Designing a minibinder against a bacterial ATPase

The target is a bacterial ATPase, possibly a single domain of it: MRRKVPQANSRLSAEVVSFIQKLRRVELFKAPGVAETIDWAGALTELDKVALDPETVSDTIGVLLKYQDDIARIGAGEGRRILDEVKAELAAAE

The starting binder is: SPEEEERRAREARRFMREIEREMDRMFDEIMREGASEESIDEFEEESIRLMIEAYAKFRGSPAAKKVVRKRVAHLLSMLQKRVMILMAELARQQ

Predicted structure:
Amino acid sequence: MRRKVPQANSRLSAEVVSFIQKLRRVELFKAPGVAETIDWAGALTELDKVALDPETVSDTIGVLLKYQDDIARIGAGEGRRILDEVKAELAAAE
Amino acid sequence: SPEEEERRAREARRFMREIEREMDRMFDEIMREGASEESIDEFEEESIRLMIEAYAKFRGSPAAKKVVRKRVAHLLSMLQKRVMILMAELARQQ
């Protein structure tokens, strides 16, 4: 598939997409959908984020996830673990 | 300046039109070639990535951000409808 859209590969978009892909593999009560993903990305840009960091994930994950057990699980430590994997993956691809 | 904000808003409108054209092209290609779980997932993922790119690209301009938010809402609705169409097409292949 050939791209015609101007530069469409920012660090934020790459990290969010990778994070969501990995998050979907976790057995959540309710996996995030498209609308939640877009809302989360919008919130991140309103906070002037250009990349993900563990504190930001913890502070904003409630936009993405609706069940308290999912929020608690991802916001505590598993979100950081997933983010570490995202960062390592993208660093290796560079 | 007000003139710079207007310029950025026009740029955002052009960028969003290019994203819509890309989504149209991807959808049309899948309809021509036949839907699969893989092609539907790729369509959804790439569409999401492009919308996040728009948020990232225009985060520094209030006027452009307003344009992006409005257009993203439209594109999200379009994406959800098209994914449903593609899933129905995949189901009929039995």

All structures and effects on binding described here are computer predictions, not measurements.

What happens with methionine in place of Ile52 and histidine in place of Ala56, both on the binder's second helix? The pair is predicted to be severely damaging. Ile52 originally rests against target Ser13, Val16 and Ala41, while Ala56 grazes Ser10 and Thr45. The edited binder cannot be placed reliably, so contacts cannot explain the loss, and the starting design remains the parent sequence.

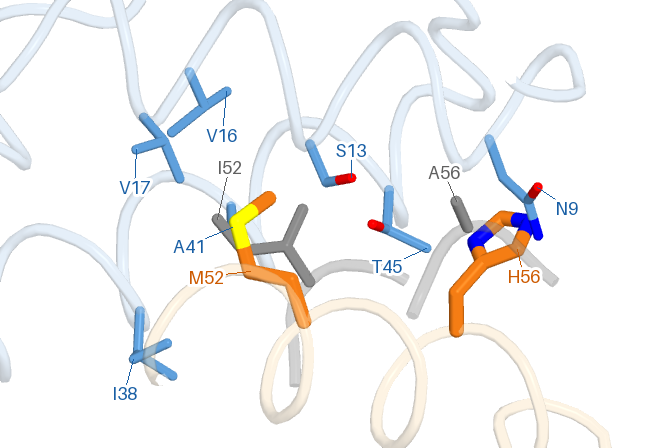
Methionine in place of Ile52 and histidine in place of Ala56 near target Ser13, Val16 and Thr45, with old side chains gray, new ones orange and target residues blue. Here and below, any dashes link polar atoms that lie close in one sampled model; the text goes by what most predictions agree on, which may be fewer bonds.

How does aspartate in place of Glu53, on the same helix, fare? It ranks better and joins the parent sequence. The shorter acid keeps the hydrogen bonds to target Ser10 and Ser13. Binder Ile48 now reaches target Ile38, and binder Ile52 reaches target Leu12, suggesting a closer fit in this design.

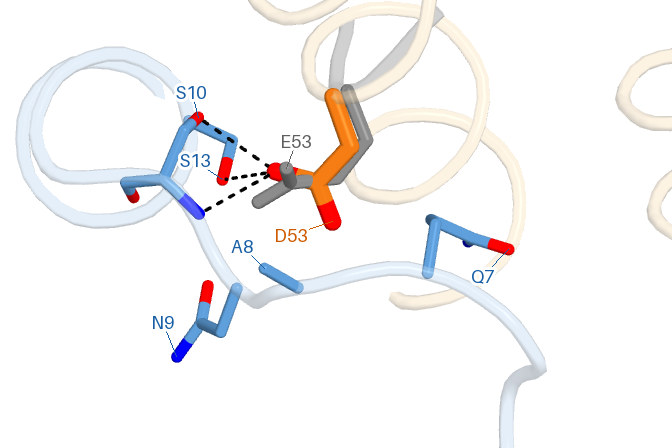
Aspartate in place of Glu53, beside target Asn9, Ser10 and Ser13.

What does valine in place of Ile52 do? Predicted binding is about the same, and isoleucine stays. One carbon smaller, valine loses target Val16 but holds Leu12, Ser13 and Ala41, which appears to be enough.

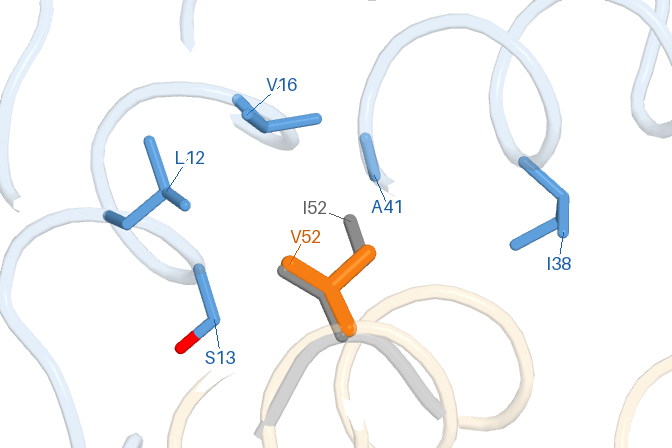
Valine in place of Ile52, among target Leu12, Val16 and Ala41.

What about alanine in place of Glu6, on the binder's first helix? The edit is predicted to be tolerated, but is not kept. Neither side chain makes lasting contact with the target.

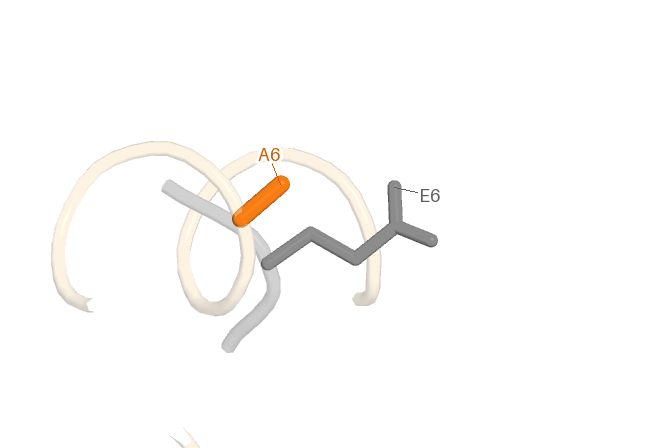
Alanine in place of Glu6, with no target residue nearby.

How does leucine in place of Tyr55, on the second helix, compare? It is predicted to strengthen binding and is carried forward. Tyrosine lies against target Gly42 and Thr45, whereas leucine only brushes these and Ile38, and binder Ile48 loses its contact with Ile38. The contacts do not explain the gain, though a smaller side chain may sit more easily against this target helix.

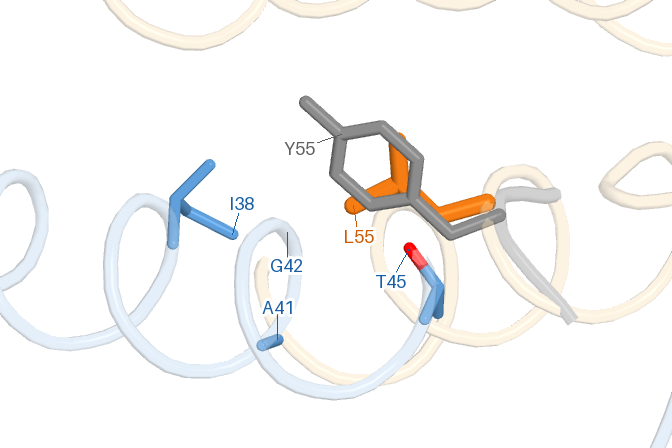
Leucine in place of Tyr55, facing target Ile38, Gly42 and Thr45.

What follows from leucine in place of Glu18 and tyrosine in place of Arg49? Predicted binding is weaker, so both are dropped. On the first helix, position 18 lets go of target Pro6. On the second, tyrosine keeps arginine's contact with target Val17 and adds Pro6, Ser13 and Ala14, but the binder loses contacts with target Arg3 and Val5. The ring may displace that loop, although this trial cannot separate the edits.

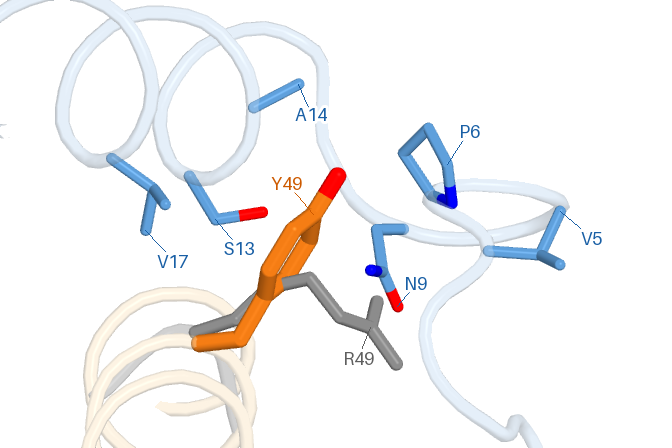
Tyrosine in place of Arg49, near target Pro6, Ala14 and Val17.

What is the effect of arginine in place of Ala56? The design ranks far worse and is set aside. Arginine stretches to target Leu12 and Val50, while binder Ile52 loses Leu12. A charged group beside these hydrophobic residues is probably costly and may disturb the neighboring packing.

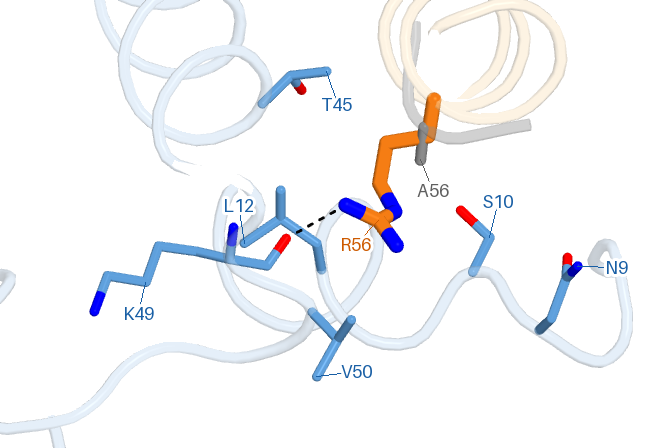
Arginine in place of Ala56, near target Leu12, Thr45 and Val50.

What about serine in place of Ala56, with valine in place of Leu76? Together they are predicted to be advantageous, and both enter the parent sequence. Serine, like alanine, only skims target Ser10 and Thr45. On the third helix, valine retains target Val34 and Ala35 and adds Ile38. Fuller coverage of that hydrophobic patch is a plausible reason, but neither edit is tested alone.

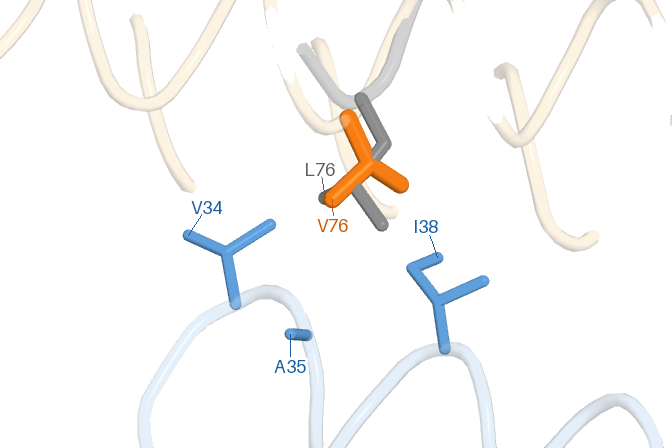
Valine in place of Leu76, against target Val34, Ala35 and Ile38.

How does tryptophan in place of Leu79, also on the third helix, perform? It is predicted to weaken binding, so leucine stays. Both side chains touch only target Val34, and new hydrogen bonds to the target's backbone elsewhere do not rescue the design. The contacts give no clear cause, though the large ring may fit awkwardly.

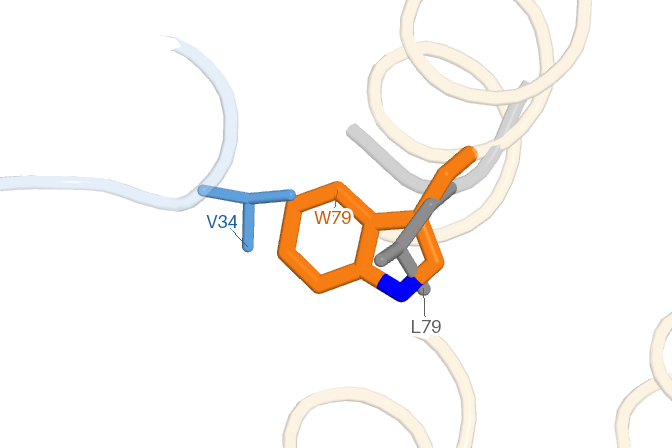
Tryptophan in place of Leu79, beside target Val34.

What happens with glutamate in place of Asp53, restoring the starting residue? The ranking hardly moves, and aspartate is retained. Both acids form hydrogen bonds to target Ser10 and Ser13. Aspartate's earlier advantage may therefore depend on the surrounding sequence.

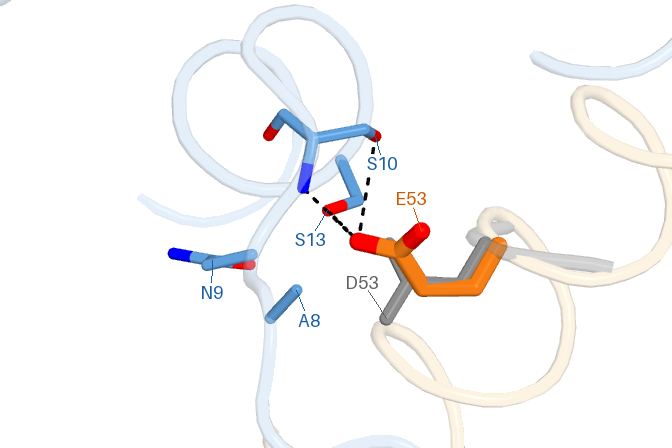
Glutamate in place of Asp53, near target Asn9, Ser10 and Ser13.

What does histidine in place of Ile48, on the second helix, do? Predicted binding is far weaker, and the edit is discarded. Isoleucine sits against target Val34, while histidine also reaches Thr37 and Ile38. Farther away, binder Arg59 loses its salt bridge to target Asp48. A polar ring probably suits this largely hydrophobic patch poorly, despite touching more of it.

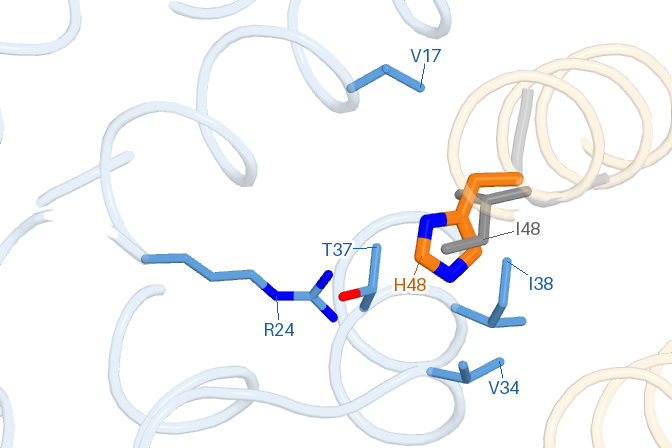
Histidine in place of Ile48, among target Val34, Thr37 and Ile38.

How does tyrosine in place of Arg49 fare alongside methionine in place of Leu79? The pair ranks far worse and is not kept. Methionine preserves the contact with target Val34. Tyrosine covers target Ser13, Ala14 and Val17, but gives up the hydrogen bond that arginine makes to Asn9 in this parent sequence. Both trials containing Tyr49 rank worse, which casts suspicion on it without isolating it.

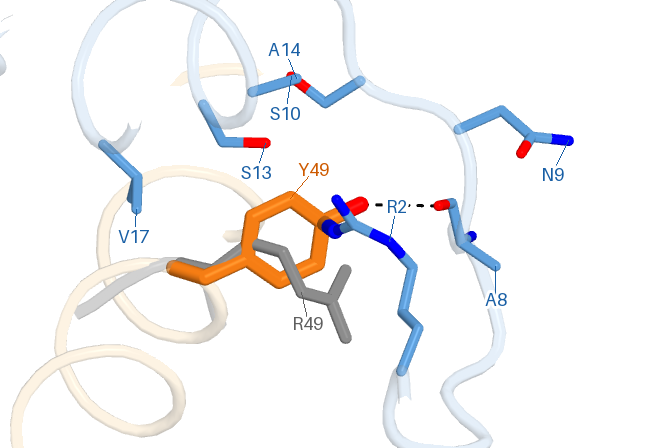
Tyrosine in place of Arg49, near target Asn9, Ser13, Ala14 and Val17.

What about glutamine in place of Leu55? It is predicted to be tolerated, though leucine stays. Both lightly touch target Ile38, Ala41, Gly42 and Thr45, so this position apparently need not be hydrophobic. Binder Arg69 loses its salt bridge to target Glu46 at no evident net cost.

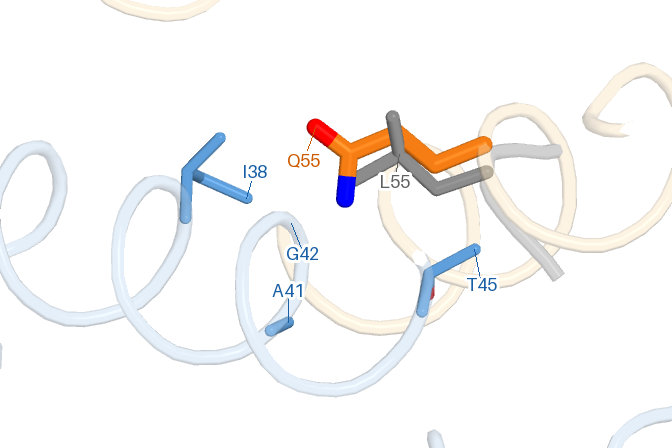
Glutamine in place of Leu55, facing target Ile38, Ala41, Gly42 and Thr45.

What comes of phenylalanine in place of Met26 and valine in place of Asp53? Predicted binding is essentially unchanged, and neither is adopted. Position 26, on the first helix, has no lasting target contact either way. Valine still meets target Ala8 and Asn9 but cannot hydrogen-bond to Ser10 or Ser13, suggesting that those bonds are dispensable here.

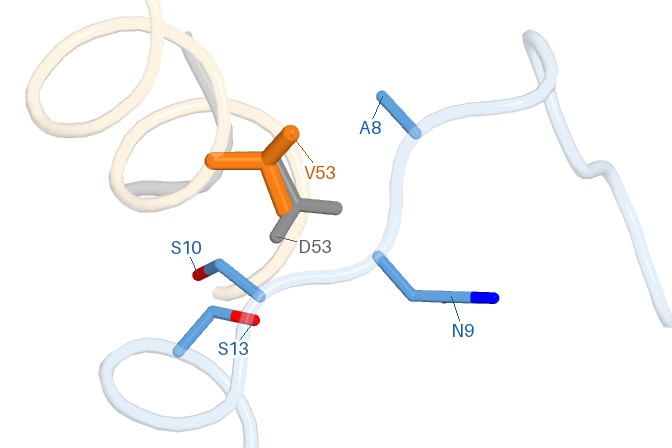
Valine in place of Asp53, beside target Ala8, Asn9, Ser10 and Ser13.

How do threonine in place of Phe15 and lysine in place of Glu18 compare? The design ranks about level with the parent sequence, which stands. Binder Phe15 touches target Pro6 and Ala8, and Glu18 touches Pro6, but neither replacement keeps a steady contact. This part of the first helix seems to contribute little.

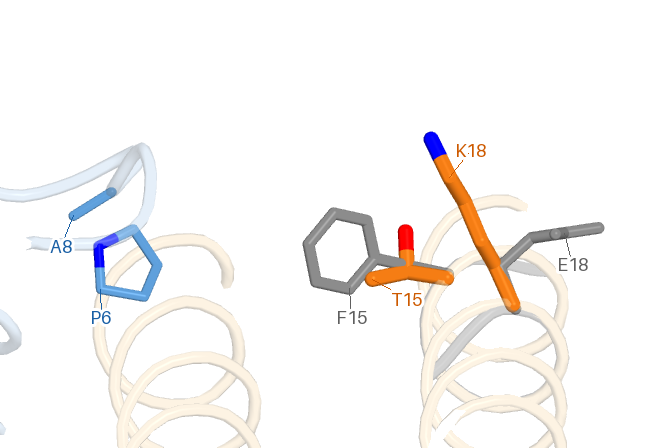
Threonine in place of Phe15 and lysine in place of Glu18, near target Pro6 and Ala8.

What happens with methionine in place of Glu22 and valine in place of Leu55? The pair is predicted to be damaging and is dropped. Position 22, on the first helix, loses its faint contact with target Arg3 and Val5, while valine still grazes Ile38, Gly42 and Thr45. Binder Met51, Ile52 and Arg69 lose their links to target Ile38, Leu12 and Glu46, respectively. Valine's lower helix preference might shift the fit, but either edit could be responsible.

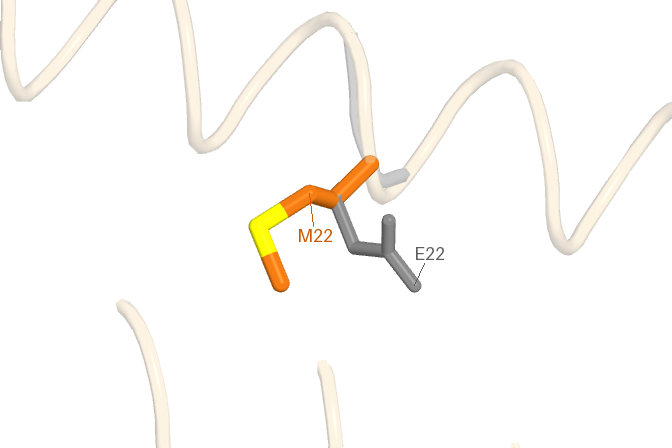
Methionine in place of Glu22, with the old binder overlaid on the new pose and no target residue nearby.

What about isoleucine in place of both Leu50 and Val72? These edits are predicted to be tolerated, but are not carried forward. Before and after, position 50 on the second helix only brushes target Val5, and position 72 on the third only brushes target Ile38. Similar side chains at such marginal contacts would be expected to change little.

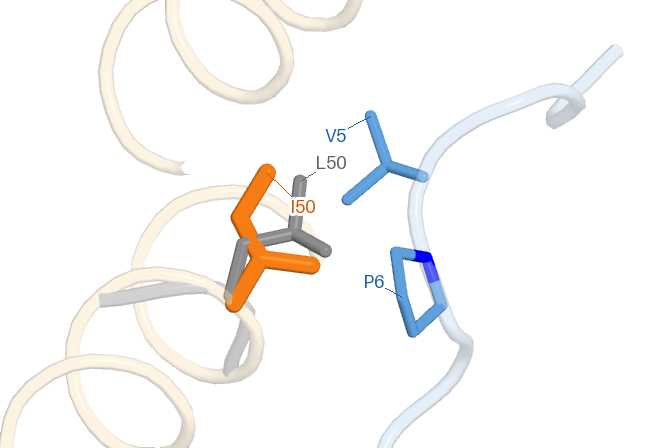
Isoleucine in place of Leu50, near target Val5 and Pro6.

How does valine in place of Ile52 fare with methionine in place of Ser56? The design ranks about the same, leaving the parent sequence unchanged. Valine again loses target Val16, while methionine settles against Ser10, Leu12, Thr45 and Val50. A long side chain can thus fit at position 56, at least beside Val52, hinting that arginine's difficulty is more than size.

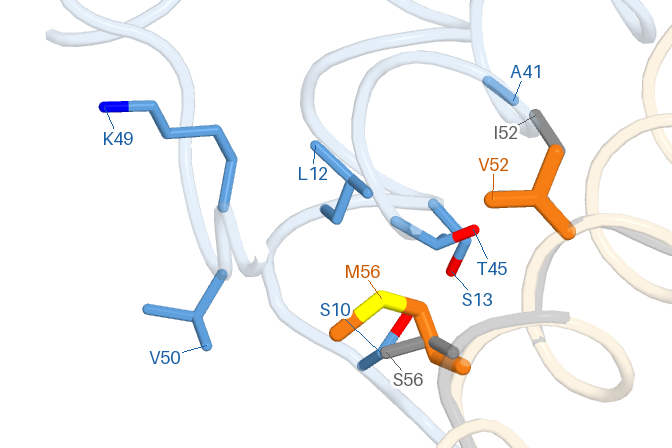
Valine in place of Ile52 and methionine in place of Ser56, near target Leu12, Thr45 and Val50.

The best design overall ranks far better than the start. It carries aspartate in place of Glu53, leucine in place of Tyr55, serine in place of Ala56 and valine in place of Leu76.

Its sequence is: SPEEEERRAREARRFMREIEREMDRMFDEIMREGASEESIDEFEEESIRLMIDALSKFRGSPAAKKVVRKRVAHLVSMLQKRVMILMAELARQQ

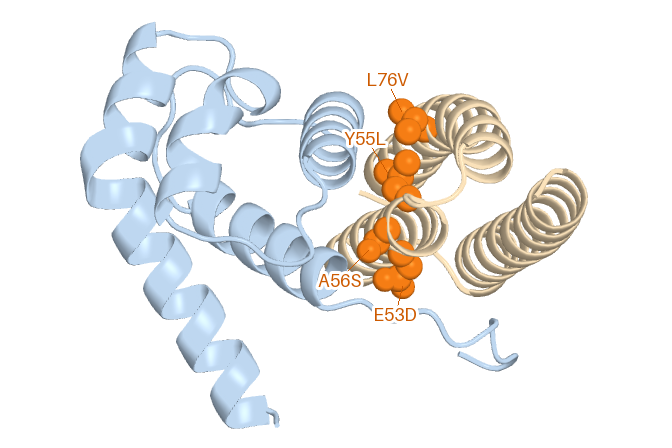
The final complex, with the target pale blue, the binder pale orange and the changed side chains as orange spheres.

For this target, the predictions favor an aliphatic core: binder Ile48, Met51, Val76 and Leu79 over target Val34, Ala35 and Ile38, with isoleucine or valine at position 52 against target Leu12 and Ala41. Around it, the best model has salt bridges from binder Glu44 to target Arg24, Arg59 to target Asp48, and Lys65 and Arg69 to target Glu46. Binder Glu45 and Arg49 form hydrogen bonds to target Gln21 and Asn9, respectively.

The predictions also favor leucine or glutamine over tyrosine at binder position 55 and accept serine at 56, or methionine alongside Val52, while position 53 is fairly permissive. They argue against histidine at 48, arginine at 56, tryptophan at 79 and, less certainly, tyrosine at 49. Designs with each of these gain contacts yet rank worse, so suitable chemistry appears to matter more than touching more of the target.